Designing a minibinder against a Providencia usher protein

The target is a fimbria/pilus outer membrane usher protein from unclassified Providencia, possibly just one domain of it.

Target sequence: MAHLLFTRGGGAIPSRYLGDTFAIVEAEGGEGASISSWSNIVLNKHGQAVVPSLMPYQYNTLYLDSQNMSSDVEIDNNMAKVAPYAGTAVLVKFNTQKGINISYRILLQDKSAIPFGSDVYDSSNNKIGLVGQGGLVHFISQSDSGTIFIKWGDKENQRCKLDYSISNKNTVFDSICYFY

Starting binder sequence: SRRMRLIVKRPLGEDNSRFTIEYESDDPDDPPPDLEARVPGVRVLSQDDNRLEAIVPRSRRIEAAEAALELFND

This is the structural model for those sequences.
Amino acid sequence: MAHLLFTRGGGAIPSRYLGDTFAIVEAEGGEGASISSWSNIVLNKHGQAVVPSLMPYQYNTLYLDSQNMSSDVEIDNNMAKVAPYAGTAVLVKFNTQKGINISYRILLQDKSAIPFGSDVYDSSNNKIGLVGQGGLVHFISQSDSGTIFIKWGDKENQRCKLDYSISNKNTVFDSICYFY
Amino acid sequence: SRRMRLIVKRPLGEDNSRFTIEYESDDPDDPPPDLEARVPGVRVLSQDDNRLEAIVPRSRRIEAAEAALELFND
Repeated sequence: MAHLLFTRGGGAIPSRYLGDTFAIVEAEGGEGASISSWSNIVLNKHGQAVVPSLMPYQYNTLYLDSQNMSSDVEIDNNMAKVAPYAGTAVLVKFNTQKGINISYRILLQDKSAIPFGSDVYDSSNNKIGLVGQGGLVHFISQSDSGTIFIKWGDKENQRCKLDYSISNKNTVFDSICYFY
Repeated sequence: SRRMRLIVKRPLGEDNSRFTIEYESDDPDDPPPDLEARVPGVRVLSQDDNRLEAIVPRSRRIEAAEAALELFND
């Protein structure tokens, strides 16, 4: 907690110059997260907070504790380092992603089972999961609606799609996957 | 809803700092927030729909930054 005094033109600069350096922290969707520093500073409803008393001209390490954030929000990392100029404010941004957990128990339109281990893709052709026992599929989406594609071969009878739209969290939905 | 960015440049002297607040407005008919009313000793030099320039006493920098987050992010 020591503040450095700098001499400037034959006089000491008051140590409050050194204590006036602060960060603005931003984590989108991070309401309720806290900064583990000298005090628990909690991000507001916009995912922002003021972190006072940074040390100028050296790295300050800020830790984001995500324990009290929404379960739908994931952070890419929980640590940031910043080395500000004295008396300035710096922006420290923690990257976040919305992650909605979606679960379906799926049959094909002919009521047959989808092969265990079939690949699940999103509309951007990213692999997002696998078909489990009993046709159970768990995946993460940034939206509460969309389309998934399930593939176990290259033929038309070896691929299907499901349009999903969820209204309730923490529910395993039953649905039909349609050949396309 | 509004998004804002606060810029605090090097002090102009021993007792004051210059704040620049860049912000977005979702409703151009809303009156701009009044930082002077919220934080004693702040002097707004200019303000338009997207930008505020102010002189902030150094002893009130944290208070003014917190007020800006409340006022310019609705």

All structures and binding outcomes here are predicted by computation, and none is measured in an experiment.

Trial 1. What do the swaps E14Q and L69I do to the starting binder?

Result: The modelled interface deteriorates, and the starting design remains the incumbent, the best so far. Binder loop residue E14 rests against target Y17 and makes a backbone hydrogen bond with it, while helix residue L69 lies against target I24, Q48 and A49. The variant cannot be placed reliably. Either the lost charge or isoleucine's different branching could be responsible.

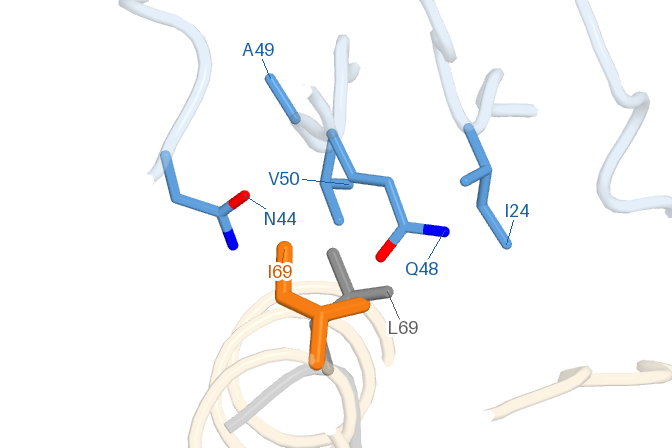
Binder swap L69I is shown near target I24, Q48 and A49, with the old side chain gray, the new one orange and target residues blue. These views use one predicted model apiece and draw its polar contacts as dashes; the text goes by what most predictions agree on, which may be fewer bonds.

Trial 2. What happens with K9Q, in the binder's first strand?

Result: The modelled interface deteriorates, so the swap is dropped. K9 only grazes target G87 and T88, and the glutamine variant has no dependable position on the target. Such light contact does not explain the setback.

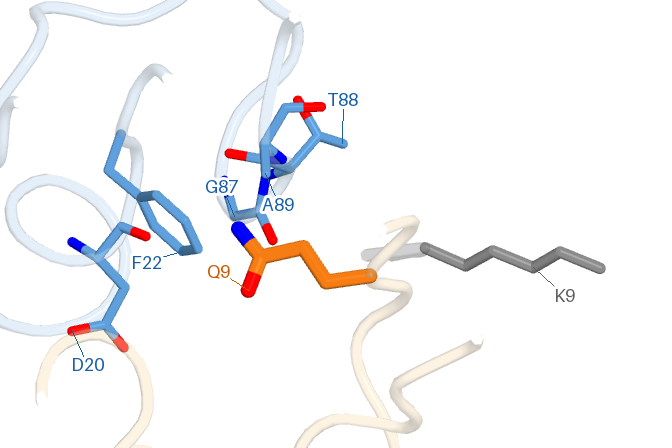
Binder swap K9Q is overlaid on the earlier pose, near target D20, F22, G87 and T88.

Trial 3. How does the binder fare with L6F and D74N?

Result: The pair worsens the modelled interface and is not kept. Binder L6 nestles against the hydrophobic target residues F22 and I24, whereas terminal D74 just brushes target H46. No convincing arrangement emerges for the variant. A rigid ring may fit poorly in leucine's place, but the swaps are not tested separately.

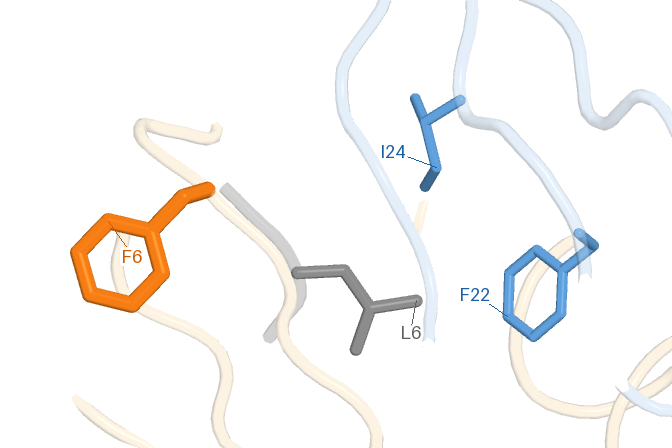
Binder swap L6F is overlaid on the earlier pose, beside target F22 and I24.

Trial 4. What follows from R61S, in the binder's first helix?

Result: The modelled interface improves greatly, and this design becomes the incumbent. R61 lies against target D20 and G87, hydrogen bonds to their backbones and forms a salt bridge with D20. Serine simply hydrogen bonds to D20, and the binder shifts. Binder K9 gains a salt bridge with target D20, a hydrogen bond to its backbone and contact with target F22. Meanwhile, binder L6 and V8 leave F22, and V8 also leaves target A89. Removing the long arginine probably gives K9 room to reach D20, suggesting that even a well-connected residue can obstruct a better arrangement.

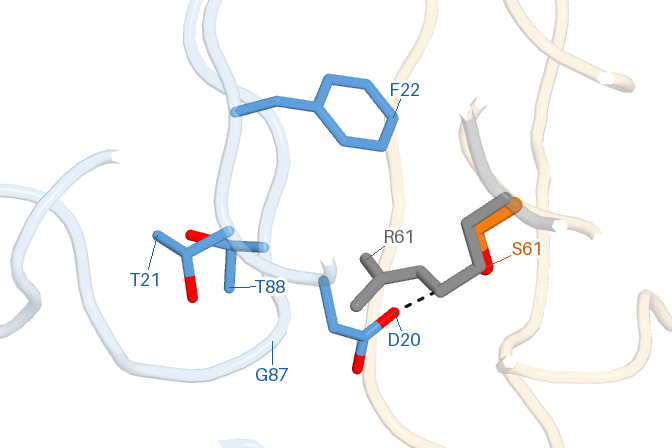
Binder swap R61S is shown with target D20, F22 and G87.

Trial 5. With S61 in place, what do binder swaps I7V and L69D bring?

Result: The modelled interface deteriorates sharply, and the incumbent stays. Binder I7 touches target I24, and binder L69 sits against target Q48 and A49. The variant's placement is uncertain. Valine shortens a hydrophobic side chain, and aspartate brings a charge that is costly to bury, so either may contribute.

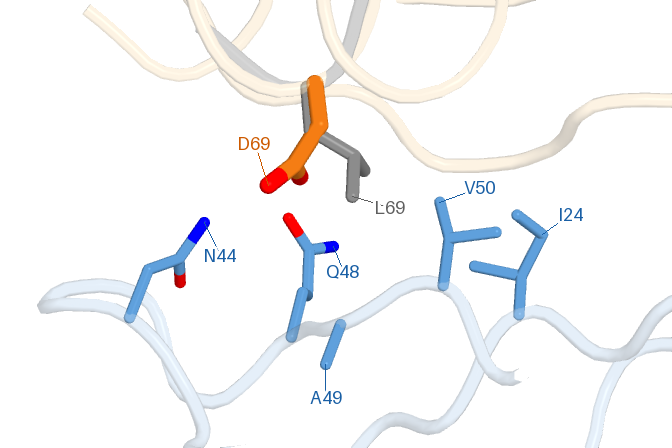
Binder swap L69D is overlaid on the earlier pose, near target I24, Q48 and A49.

Trial 6. What if the binder takes K9L?

Result: The modelled interface becomes much worse, so lysine stays. In the incumbent, K9 hydrogen bonds to the backbones of target D20 and G87, pairs with D20's charge and lies along target F22, T88 and A89. The leucine variant finds no reliable fit, plausibly because its side chain cannot supply those polar interactions.

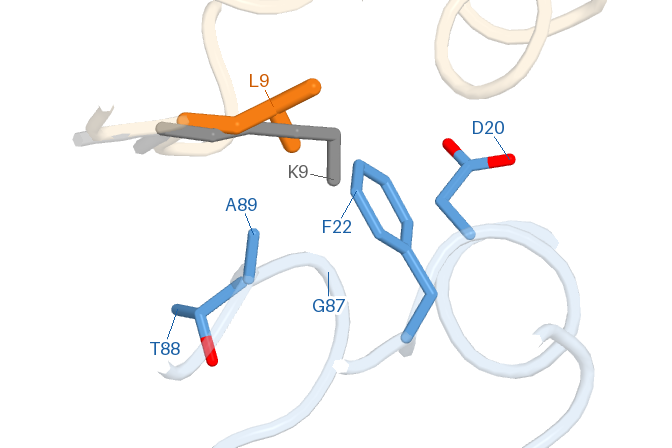
Binder swap K9L is shown among target D20, F22, G87, T88 and A89.

Trial 7. What comes of combining binder swaps K9Q and I21V?

Result: The modelled interface improves markedly, and both swaps join R61S in the incumbent. Q9 keeps lysine's hydrogen bonds to the target backbone at D20 and G87 and its contact with F22, but gives up the salt bridge and contact with target T88 and A89. Binder position 21, in the second strand, has no consistent target contact before or after.

Elsewhere, binder M4 gains a backbone hydrogen bond to target Q48, while binder I7 and A65 gain contact with target F22 and V50, respectively. Binder R58 leaves target Y17, and S61 loses its hydrogen bond to target D20. Since K9Q alone sets back the starting design, its effect may depend on the shift that follows R61S, or I21V may help from within the fold. Neither swap can be credited alone.

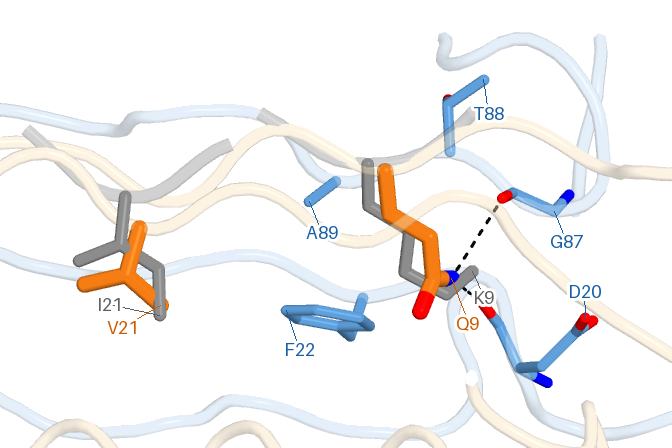
Binder swaps K9Q and I21V are shown with target D20, F22 and G87.

Trial 8. How do binder swaps R5L and S61V compare with this incumbent?

Result: They make the modelled interface far worse and are discarded. Binder R5 has no lasting target contact, while S61 rests against target D20. The variant cannot be positioned with confidence. Branched, nonpolar valine may suit the acidic D20 poorly, although an indirect effect of R5L remains possible.

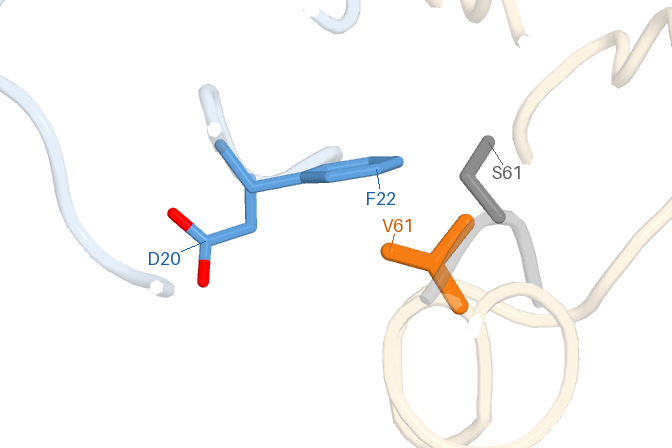
Binder swap S61V is shown beside target D20 and F22.

Trial 9. What does Q9W do in the binder's first strand?

Result: A large deterioration of the modelled interface leaves glutamine in place. Tryptophan touches target F22 and A89 but lacks glutamine's hydrogen bonds to the target backbone. The M4, I7 and A65 contacts that the binder gains in trial 7 disappear, although binder R58 and L69 regain target Y17 and I24, respectively. Together with K9L, this suggests that hydrophobic contact cannot replace the hydrogen bonds here.

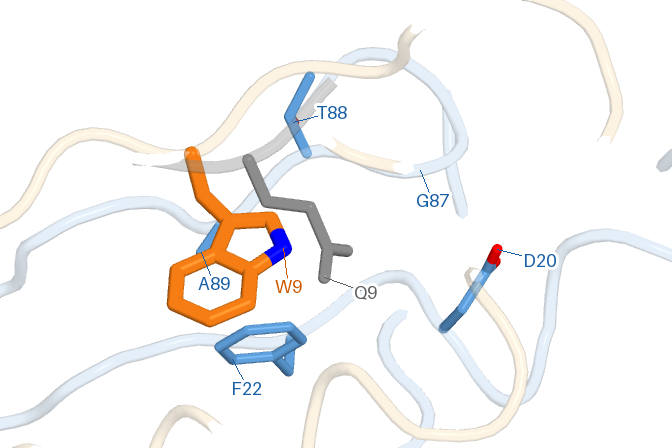
Binder swap Q9W is shown with target D20, F22, G87 and A89.

Trial 10. What is the effect of R58N, in a binder loop?

Result: The modelled interface deteriorates steeply, and arginine is retained. R58 leans on target L18 and D20 and forms a salt bridge with D20. With asparagine, no trustworthy placement appears. The shorter, neutral side chain probably sacrifices both reach and charge pairing.

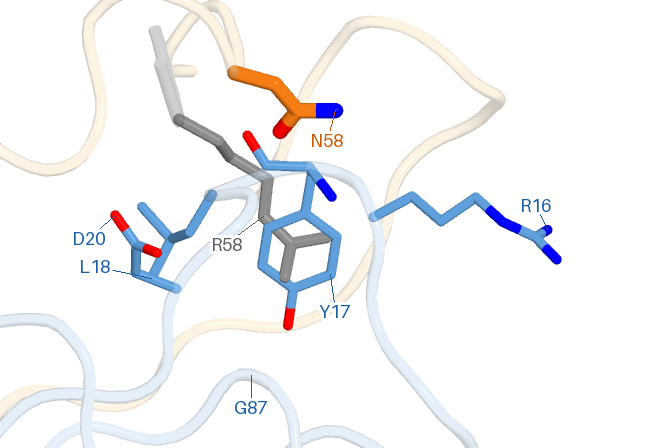
Binder swap R58N is shown near target R16, Y17, L18 and D20.

Trial 11. How does I62W play out in the binder's first helix?

Result: The incumbent stands, as the modelled interface worsens considerably. I62 fits against target F22, V50 and P52. Tryptophan keeps F22 and P52 but trades V50 for target G19. Binder M4 also loses its hydrogen bond to target Q48, and binder I7 leaves F22. The bulky ring may push the first strand out of position.

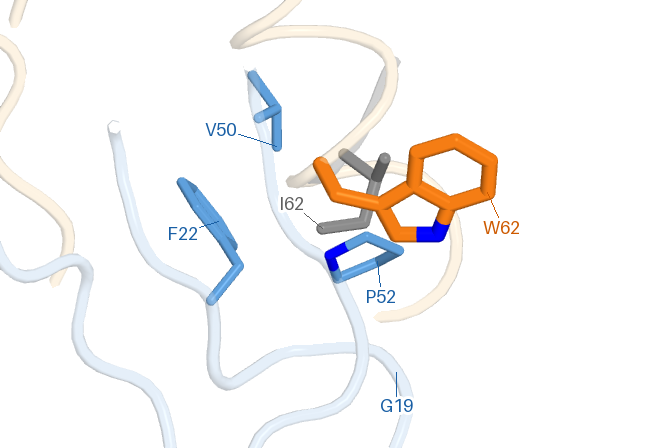
Binder swap I62W is shown among target G19, F22, V50 and P52.

Trial 12. What about F19L, in the binder's second strand?

Result: The modelled interface deteriorates greatly, so phenylalanine stays. F19 only skims target F22, yet the leucine variant has no clear position on the target. Direct contacts do not explain this, though the ring may support the binder's own fold.

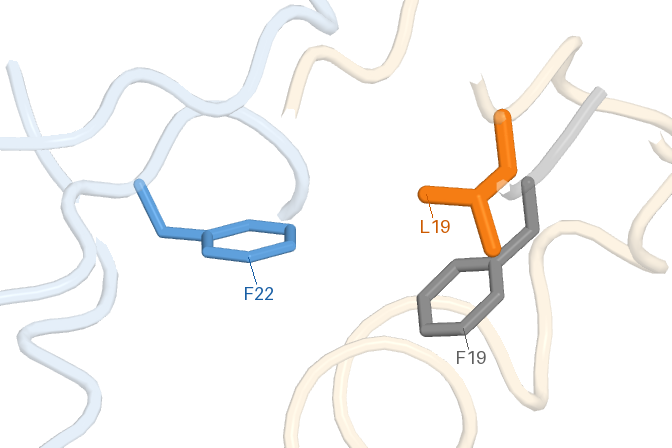
Binder swap F19L is shown beside target F22.

Trial 13. What changes when the binder carries P11V?

Result: The modelled interface is much poorer, and the swap is set aside. P11, in the first strand, sits against target G87, while the valine variant cannot be placed dependably. Proline's constrained backbone may help shape this part of the strand.

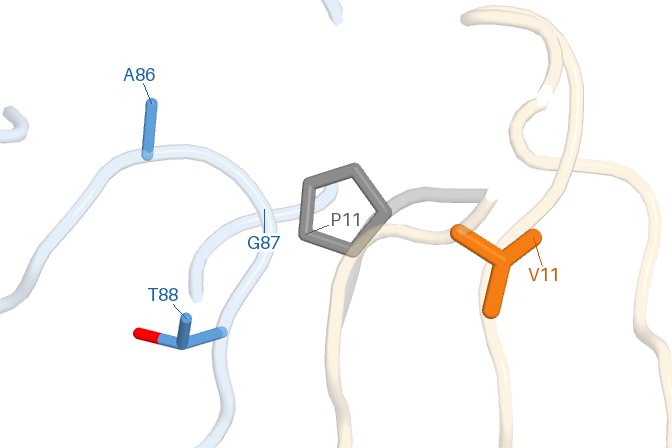
Binder swap P11V is overlaid on the earlier pose, near target A86, G87 and T88.

Trial 14. Where do binder swaps L6P and D49P lead?

Result: The modelled interface deteriorates substantially, and neither swap is kept. Binder position 6 touches target L91 as either leucine or proline, and loop position 49 makes no regular target contact in either form. Binder I7 loses target F22, while binder R58 gains target Y17. Proline lacks a backbone amide hydrogen and may distort the strand beside I7, but D49P could also matter.

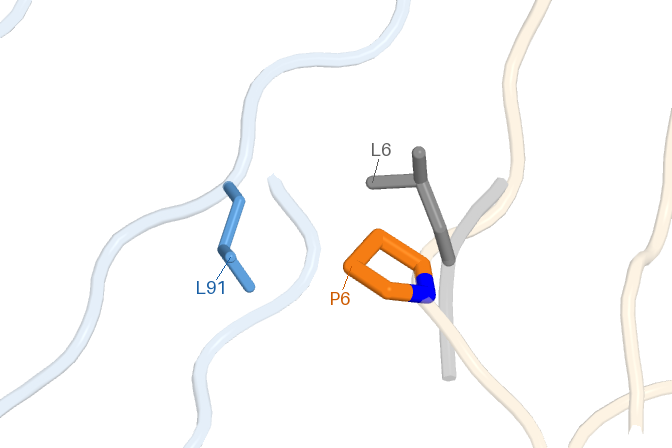
Binder swap L6P is shown beside target L91.

Trial 15. How does the binder respond to R58W?

Result: The modelled interface worsens sharply, leaving the incumbent unchanged. Tryptophan lies against target G19 and G87, giving up arginine's contacts with target L18 and D20, including the salt bridge. Binder E14 gains a salt bridge with target R16, and binder I62 reaches D20, but binder M4 loses its hydrogen bond to target Q48. As with R58N, losing the positive charge beside D20 is a plausible cause.

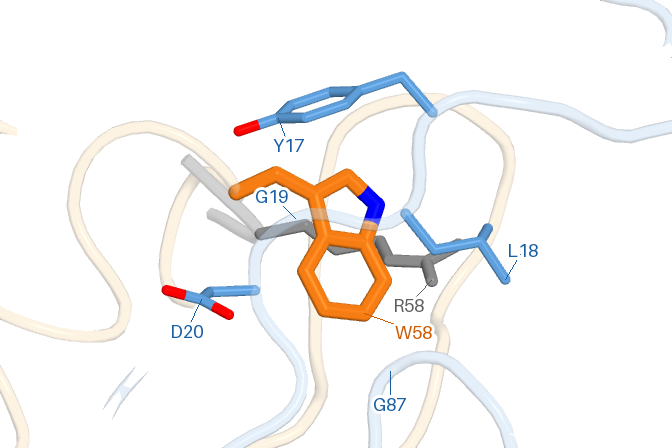
Binder swap R58W is shown with target L18, G19, D20 and G87.

The best design overall comes from trial 7 and carries K9Q, I21V and R61S. Its interface is confidently predicted and, as modelled, far better than the starting one.

Final binder sequence: SRRMRLIVQRPLGEDNSRFTVEYESDDPDDPPPDLEARVPGVRVLSQDDNRLEAIVPRSRSIEAAEAALELFND

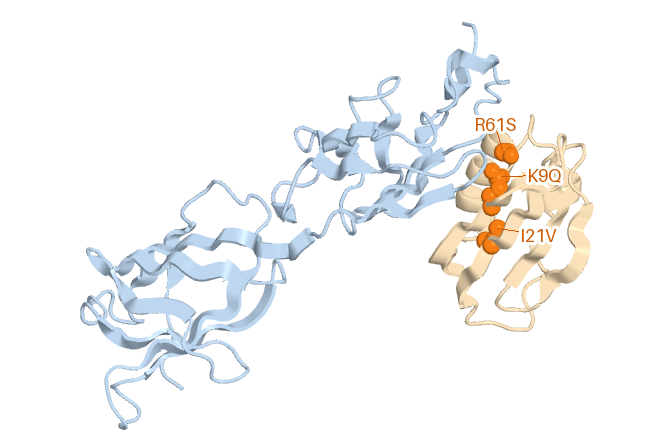
The final complex is shown with the target pale blue, the binder pale orange and the side chains changed from the start as orange spheres.

Against this target, the predictions favor aliphatic side chains over the hydrophobic surface formed by target F22, I24, V50 and P52. Binder I7, I62, A65 and L69 cover it, with E66 also touching V50. At one edge, binder M4 and N73 hydrogen bond to target Q48, and N73 also to target H46. Around target D20 and G87, the favored binder has a side chain at position 9 that donates hydrogen bonds to the target backbone, a small polar serine at 61, a positively charged arginine at 58 and proline at 11.

The predictions disfavor hydrophobic replacements at binder position 9, neutral ones at 58, tryptophan at 62, valine at 11 and leucine in place of F19. Proline or phenylalanine at 6, valine at 7 or 61, and aspartate or isoleucine at 69 also call for caution, although each is tested only alongside another swap.